# Reading the surface of HspQ, mutation by mutation

A protein surface that mixes oily side chains with hydroxyls and charges poses an awkward chemical problem. Covering the oily parts is favorable, but every polar group buried along the way gives up water and needs a new partner. Our site, on the heat shock protein HspQ from Nocardia, is such a mixture, spread over strands, loops and short helices.

Target sequence: MTEAKFAVGDRVRHVSIGRHGVVVAVDTEYSPAHDENDLSLNPSVRDSPWYRVTLEDENGQPVETYLSESQIDSE

Starting minibinder, 79 residues: SRSILVNFFLKKQAGQDKYRVEAIVRDEDGRVVERAEIDVDLNTLNIEVEDGETAPDSAFVSLPPGDYKELSVEVRLLN

Predicted starting complex, target first:
Amino acid sequence: MTEAKFAVGDRVRHVSIGRHGVVVAVDTEYSPAHDENDLSLNPSVRDSPWYRVTLEDENGQPVETYLSESQIDSE
Amino acid sequence: SRSILVNFFLKKQAGQDKYRVEAIVRDEDGRVVERAEIDVDLNTLNIEVEDGETAPDSAFVSLPPGDYKELSVEVRLLN
Repeated sequence: MTEAKFAVGDRVRHVSIGRHGVVVAVDTEYSPAHDENDLSLNPSVRDSPWYRVTLEDENGQPVETYLSESQIDSE
Repeated sequence: SRSILVNFFLKKQAGQDKYRVEAIVRDEDGRVVERAEIDVDLNTLNIEVEDGETAPDSAFVSLPPGDYKELSVEVRLLN
């Protein structure tokens, strides 16, 4: 079990798209019910922390999303 | 203008870290409202992805002006 690097309220940046956001929830592993695509996830990614994050789009508007720890850095 | 955030999973192929993906955005009637090509570089992730393993990625897709109620997105690999 990997300890979560970020906590609720932390500011983060999406590594591929570069937008900033705030962590609103932390799961110690991938937890939302999903379709069969979830079965193909790399176990290291599935069993690592996932975060509900409110990102800002290019207009400053909030976008809720669900991100792997591998997709975010500290801002 | 308006954008939507597209999340998807991508299977890493041997010897390849960079991909081009097409996102197809449809309205509730099934009409295509936008197609976008997204460049993916798995080297940006904070984890090493092995061949045959699946990795997450995201991109914003800009939409033409309009009032959209329900949108769906299909993502497919181009190369």

Each round tests mutations against the best design so far, the incumbent. All structures and outcomes here are computed predictions, plausible but unconfirmed by measurement. Mutations are always in the binder, and target residues are marked as such.

## The fourth strand and the loop before it

Round 1. Problem: Binder D57, on the fourth strand, hydrogen bonds to target S16. Does D57H make the binder stickier?

Solution: No, it is predicted to be less sticky, and D57 stays. Histidine only grazes target S16 and Q71. Binder S58 gains a hydrogen bond to target Q71, but that apparently cannot replace the bond made by the compact aspartate.

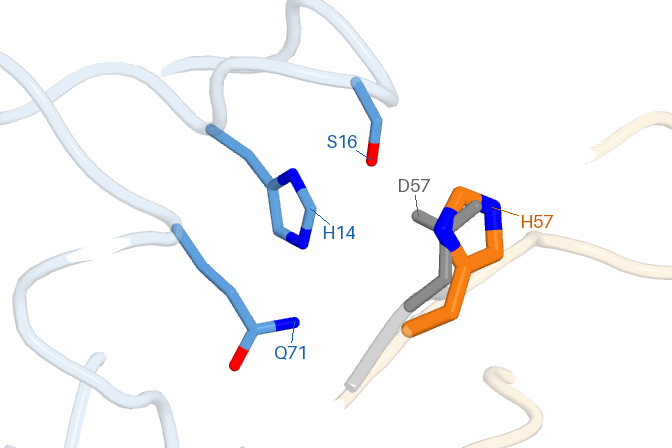
D57H near target H14, S16 and Q71, with the old side chain gray, the new one orange and target residues blue. Dashes in these pictures mark polar contacts in a single prediction; the text follows the consensus of the predictions, so the two can differ.

Round 2. Problem: Binder loop residue T44 brushes target V15 and S16. On a budget that covers only improvements, does T44K qualify?

Solution: It qualifies; predicted binding goes up, and T44K joins the incumbent. Lysine brushes the same residues just as lightly, so the contacts don't explain the gain.

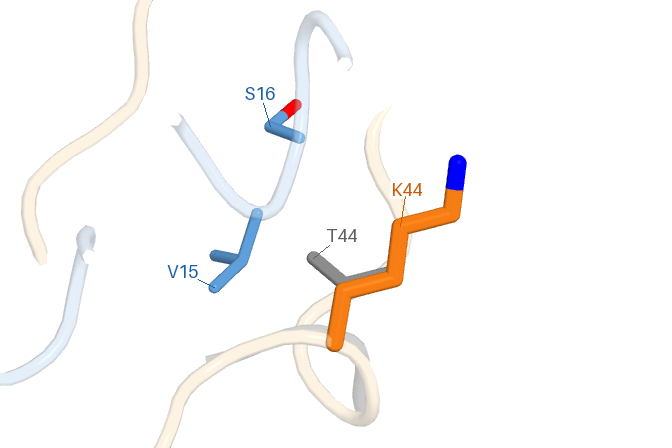
T44K beside target V15 and S16.

Round 3. Problem: Binder A59, on the fourth strand, just reaches target I17. Say we engineer in A59I: gain, loss or no real change?

Solution: A predicted loss, so alanine stays. Isoleucine finds no lasting contact, and binder S58 loses touch with target I17. New contacts form elsewhere, including binder F9 against target Y30, suggesting that the bulkier residue shifts how the binder sits.

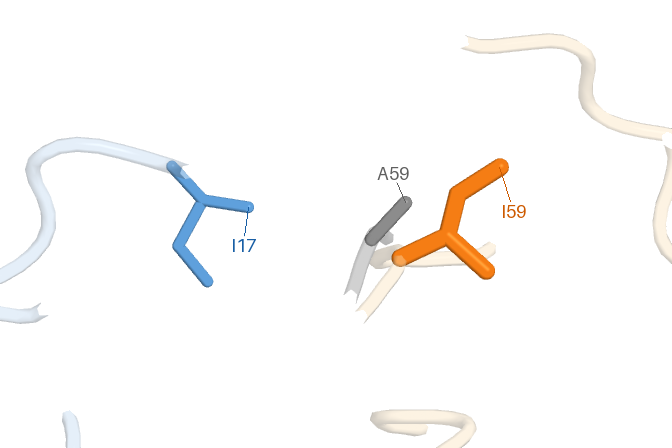
A59I beside target I17.

Round 4. Problem: Binder E48 in the loop and S72 on the fifth strand have no steady target partners. Would E48P+S72T tighten or loosen the grip?

Solution: Neither, by prediction, and the incumbent stands. Both replacements also stay clear of the target, which probably explains the indifference.

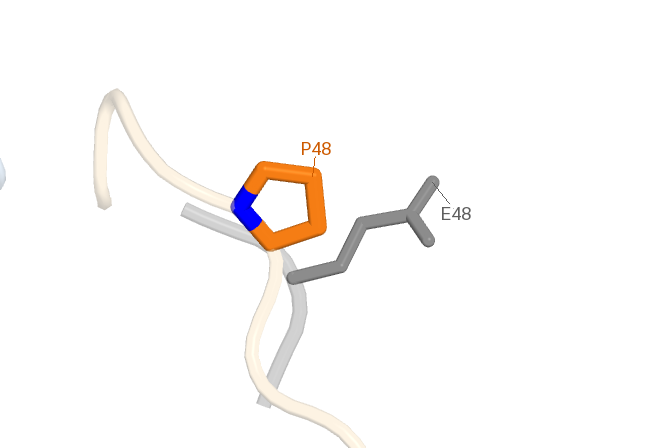
E48P, with no target residue close enough to draw.

Round 5. Problem: Binder loop residue N46 rests against target S70, pairs with it backbone to backbone, and hydrogen bonds to the backbone of target I72. Is the N46S variant stronger or weaker than the incumbent?

Solution: Weaker, as modelled, so it is dropped. Serine keeps the backbone pairing but loses the packing and the bond to target I72. It is probably too short to match asparagine's reach.

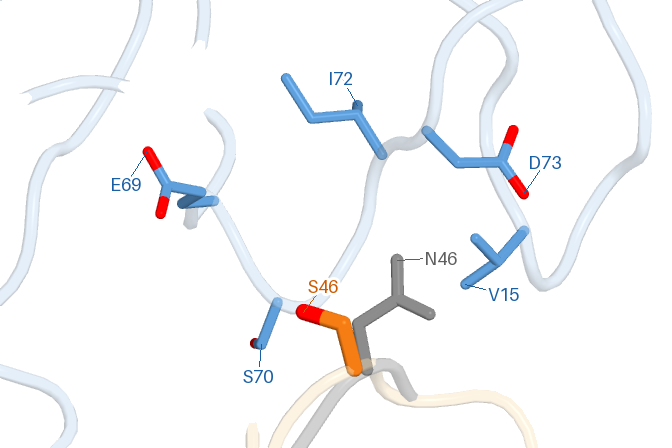
N46S among target V15, E69, S70, I72 and D73.

## Across the strands and the contact loop

Round 6. Problem: On the binder's first strand, F9 leans on target L41; on its fourth, F60 lies against target I17, R19, D57 and V63. Is F9Y+F60H affinity-enhancing, affinity-reducing or affinity-neutral?

Solution: Strongly affinity-reducing in the prediction, and discarded. No reliable bound arrangement emerges. Both rings become more polar, which may make burial costlier, but their effects cannot be separated.

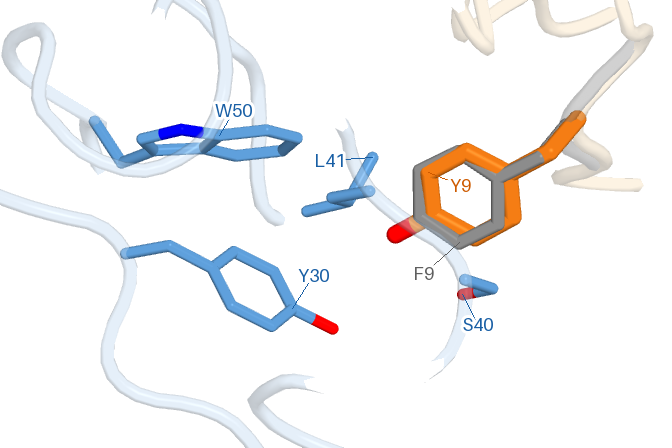
F9Y laid onto the earlier design's pose, near target Y30, S40, L41 and W50.

Round 7. Problem: Binder loop residue L45 sits against target Q71, while binder D57 bonds to target S16. Does L45T+D57L make the binder stickier?

Solution: No, it is predicted to be far less sticky, and is dropped. Its placement on the target becomes uncertain. Threonine offers less packing surface and leucine cannot make aspartate's hydrogen bond, so either could contribute.

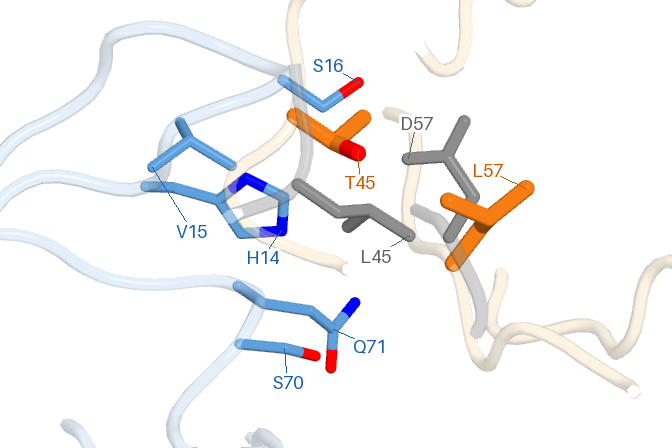
L45T+D57L laid onto the earlier design's pose, near target H14, V15, S16, S70 and Q71.

Round 8. Problem: Binder S3, on the first strand, hydrogen bonds to target E58. If we can only afford better binders, does S3R make the cut?

Solution: It doesn't; computed binding falls sharply. Arginine packs against target E58 and forms a salt bridge with it, but also approaches the positive target R19. Repulsion or crowding plausibly outweighs the attraction.

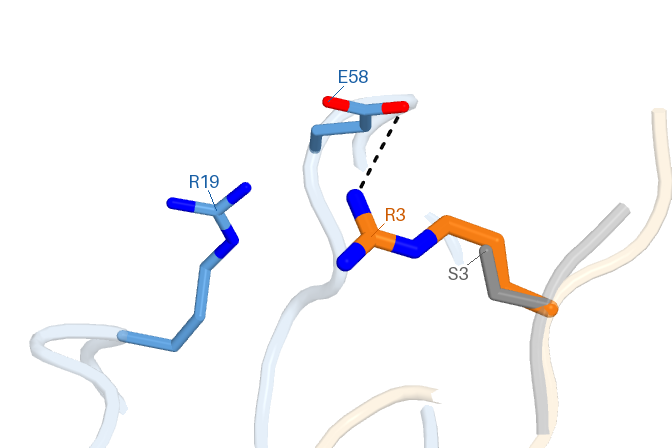
S3R near target R19 and E58.

Round 9. Problem: In the binder's loop, N43 has no steady partner and I47 touches target S70. Binder T54, on the fourth strand, packs against target S40 and L41 and hydrogen bonds with target S40 and N42. Say we build N43S+I47K+T54V: gain, loss or no real change?

Solution: A predicted gain, and all three are carried forward. Binder K47 still touches target S70 and adds a salt bridge to target D47. Binder V54 gives up threonine's contacts to lean on target N42, while binder S43 stays free. The charge pair may help, but no variant isolates it.

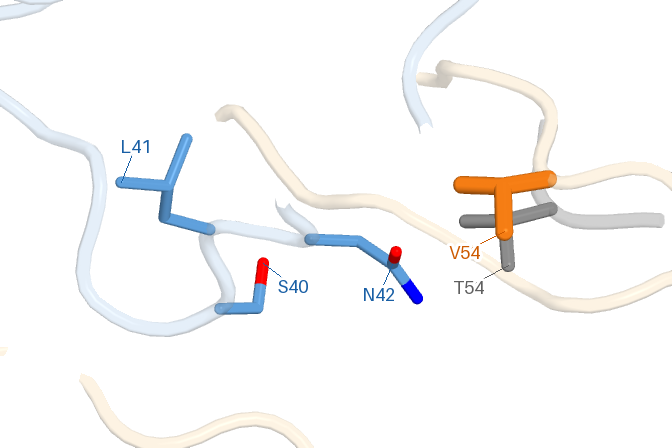
T54V beside target S40, L41 and N42.

Round 10. Problem: Binder S58, on the fourth strand, nestles against target H14 and hydrogen bonds to target H14 and Q71. Would S58L tighten or loosen the grip?

Solution: Loosen it, in the model, so serine stays. Leucine packs against target H14 and I17 but forfeits the hydrogen bonds. This spot seems to value a small polar partner over extra oily surface.

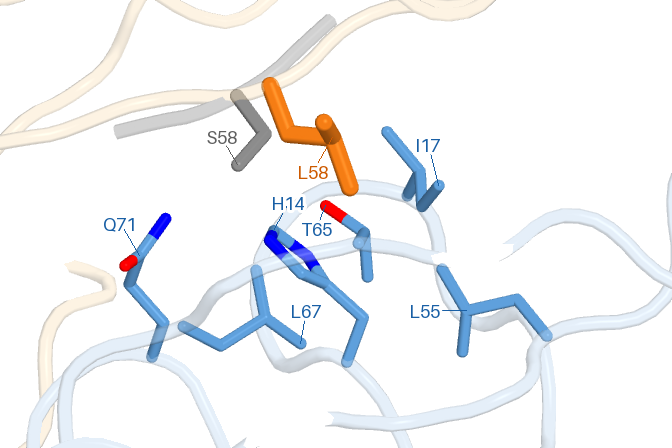
S58L among target H14, I17, L55, T65, L67 and Q71.

Round 11. Problem: Binder K44 still skims target V15 and S16. Does the reversal K44T give a stronger binder or a weaker one?

Solution: Neither; predicted binding is about equal, and K44 remains. Threonine skims the same residues. Lysine's earlier advantage may depend on the surrounding sequence, or may not be robust.

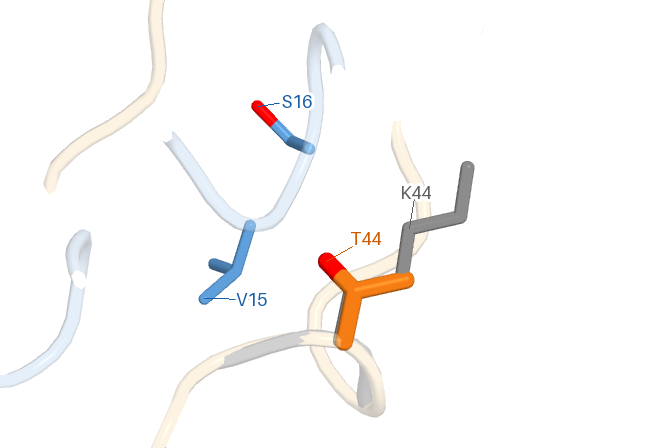
K44T beside target V15 and S16.

Round 12. Problem: Binder F60 now lies against target I17 and D57. How should we categorise F60L: enhancing, reducing or neutral?

Solution: Strongly reducing for predicted affinity, so F60 stays. Leucine touches target I17 and R19, and binder N7 loses its hydrogen bond to target T65. Being oily is apparently not enough; the broad, flat ring may help seat the first strand too.

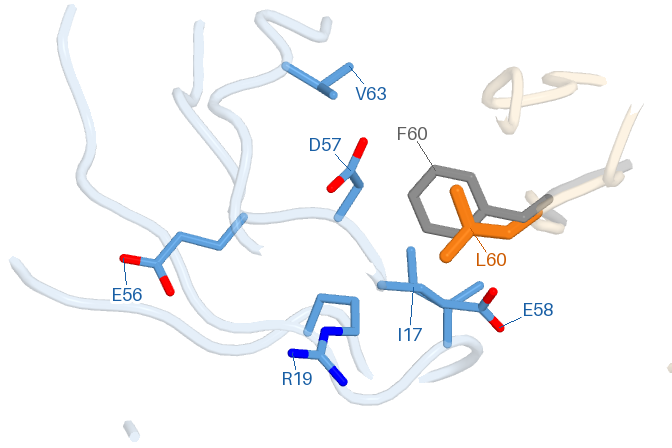
F60L among target I17, R19, E56, D57, E58 and V63.

## The supporting scaffold and the patch around target Q71

Round 13. Problem: Binder Y19 and E34, on the second and third strands, make no lasting target contact. Does Y19H+E34Q make the binder stickier?

Solution: Yes, stickier by prediction, and it becomes the incumbent. Neither new residue engages the target. Elsewhere, binder E53 gains a hydrogen bond to target S44, and binder K47 stops touching target S70. The effect may be indirect, but the contacts don't settle it.

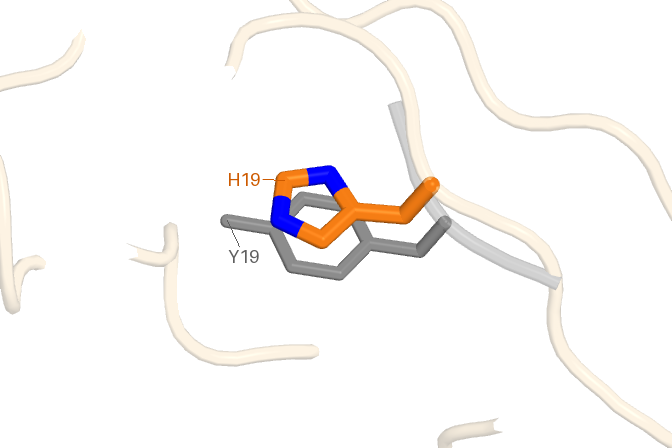
Y19H, with no target residue near enough to show.

Round 14. Problem: Binder L45 touches target S70 and Q71. Along the binder's fourth strand, E53 bonds to target S44, and binder P56 fits against target W50 and Q71. Does L45M+E53L+P56L earn a place in an improvements-only budget?

Solution: It doesn't; predicted binding drops steeply, with no dependable docking geometry. Losing a polar partner, losing proline's rigidity and reshaping the packing could each play a part.

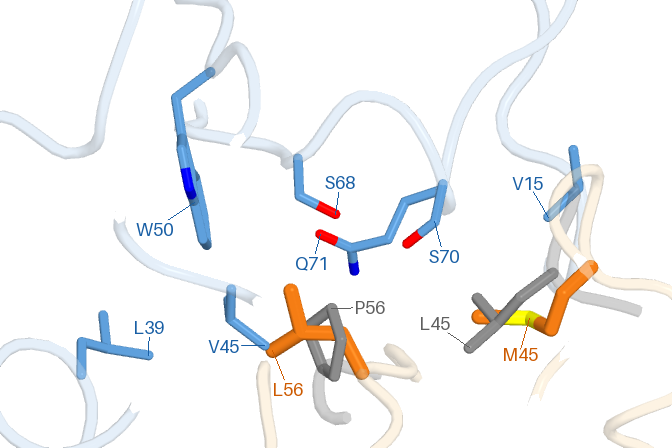
P56L and L45M among target V15, L39, V45, W50, S68, S70 and Q71.

Round 15. Problem: Binder D29 sits in another loop, without a steady target contact. Suppose we make D29N: gain, loss or no real change?

Solution: No real change in computed binding, and D29 stays. Asparagine finds no partner either, though binder K47 touches target S70 again. The charge at this position probably matters little.

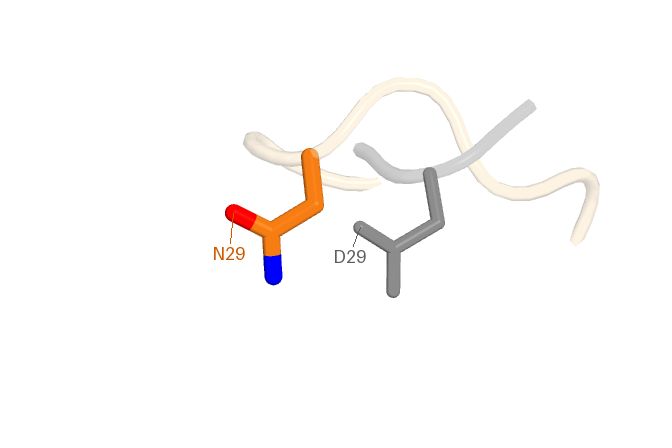
D29N, with no target residue within drawing range.

## Where the first and fourth strands meet the target

Round 16. Problem: Binder S58 bonds to target H14 and Q71, and binder F60 covers target I17 and D57. Would S58H+F60H tighten or loosen the grip?

Solution: Loosen it greatly, as modelled, and the incumbent holds. The variant cannot be placed with confidence. Histidine may be too large for one position and too polar for the other, though neither mutation is tested alone.

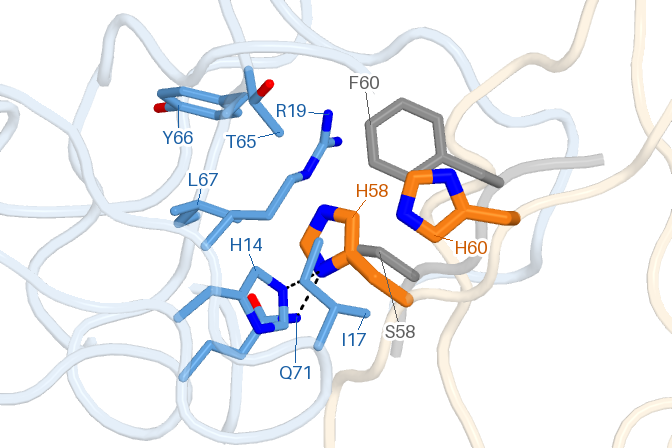
S58H+F60H among target H14, I17, R19, T65, Y66, L67 and Q71.

Round 17. Problem: Binder L5, on the first strand, rests on target V63 and T65, and binder F60 on target I17 and D57. Which describes L5R+F60E better, stronger or weaker?

Solution: Much weaker in the prediction, so it is set aside. Both new residues touch target I17, and binder E60 forms a salt bridge with target R19. However, hydrogen bonds to target T65 and H14 vanish, as does packing against target Y30. Putting charges on this oily patch probably unsettles the wider interface.

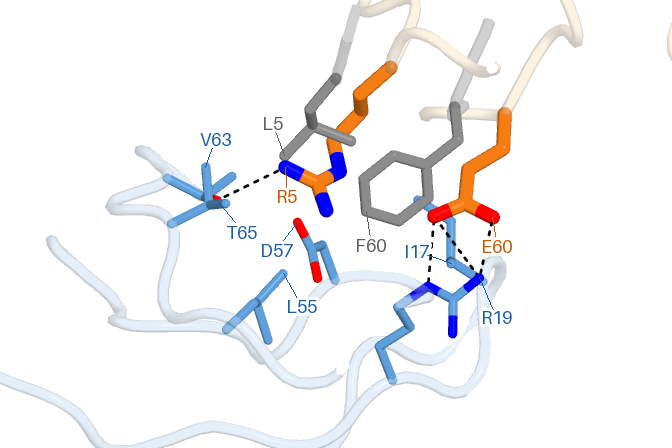
L5R+F60E among target I17, R19, L55, D57, V63 and T65.

Round 18. Problem: Binder N7, on the first strand, hydrogen bonds to target T65. Is N7Y affinity-enhancing, affinity-reducing or affinity-neutral?

Solution: Predicted to be severely affinity-reducing, so N7 stays. Tyrosine loses the bond and merely grazes target E36. The large ring likely cannot fit where the small amide meets its partner.

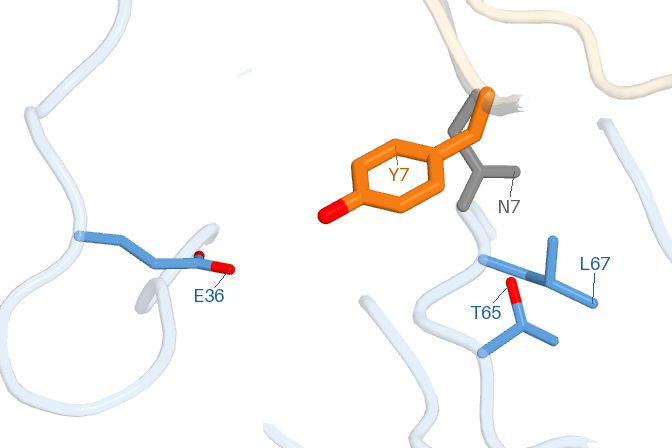
N7Y near target E36, T65 and L67.

Round 19. Problem: Binder L5 touches target V63 and T65, binder N46 bonds to target S70 and I72, and binder F60 covers target I17 and D57. Does L5D+N46S+F60R make the binder stickier?

Solution: No, it is expected to be far less sticky, and is not kept. No convincing complex emerges. N46S is already unfavorable alone, and replacing hydrophobic contacts with charges probably adds to the damage.

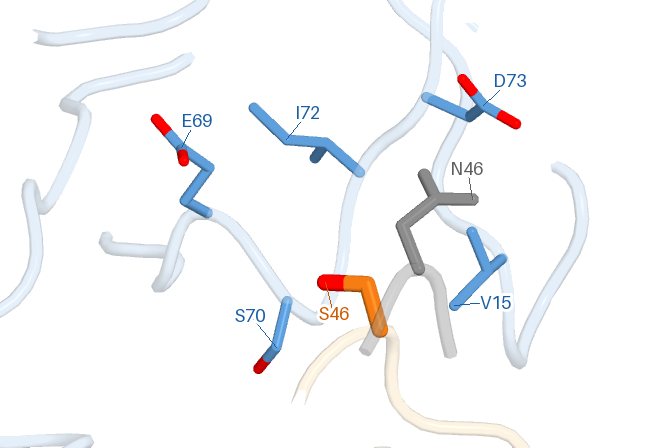
N46S beside target V15, E69, S70, I72 and D73.

## What HspQ asks of a binder

The best design overall is the incumbent from round 13, carrying Y19H+E34Q+N43S+T44K+I47K+T54V. It is predicted to bind far better than the starting design, with a confidently modelled interface.

Final sequence: SRSILVNFFLKKQAGQDKHRVEAIVRDEDGRVVQRAEIDVDLSKLNKEVEDGEVAPDSAFVSLPPGDYKELSVEVRLLN

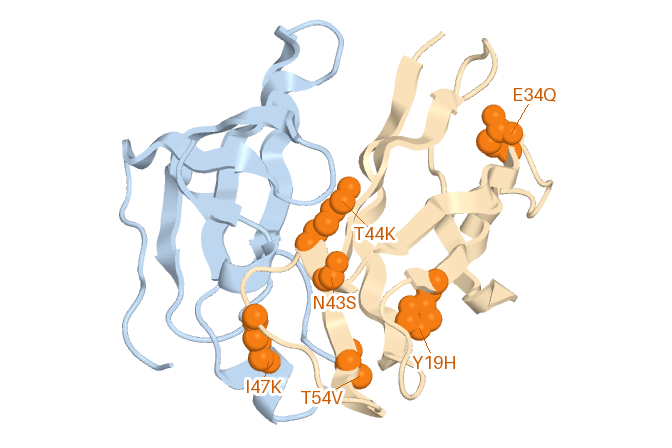
The final complex, with the target pale blue, the binder pale orange and side chains that differ from the start as orange spheres.

The predictions favor well-fitted hydrophobic side chains at the packing positions. Binder F60 lies over target I17 and D57, where even leucine is a poor substitute for the ring. Binder L5 meets target V63 and T65, binder F9 meets target Y30, L41 and W50, and binder L45 and P56 both meet target Q71. Those four change only in combinations, so their individual needs are less certain.

Among the packing residues, the predictions favor compact hydrogen bonding groups. They keep binder serines at 3 and 58 for target E58, H14 and Q71, asparagines at 7 and 46 for target T65, S70 and I72, and aspartate at 57 for target S16. Binder E53 adds a bond to target S44.

The predicted room for improvement lies around this core, in the loop, at binder position 54 and in the scaffold, although individual credit is uncertain and the salt bridge from binder K47 is not among the final model's main contacts. Within the core, the predictions argue against enlarging the small residues, shortening binder N46, or putting charges on the oily patch. A new salt bridge or extra packing appears to be a poor trade when it costs an existing close fit.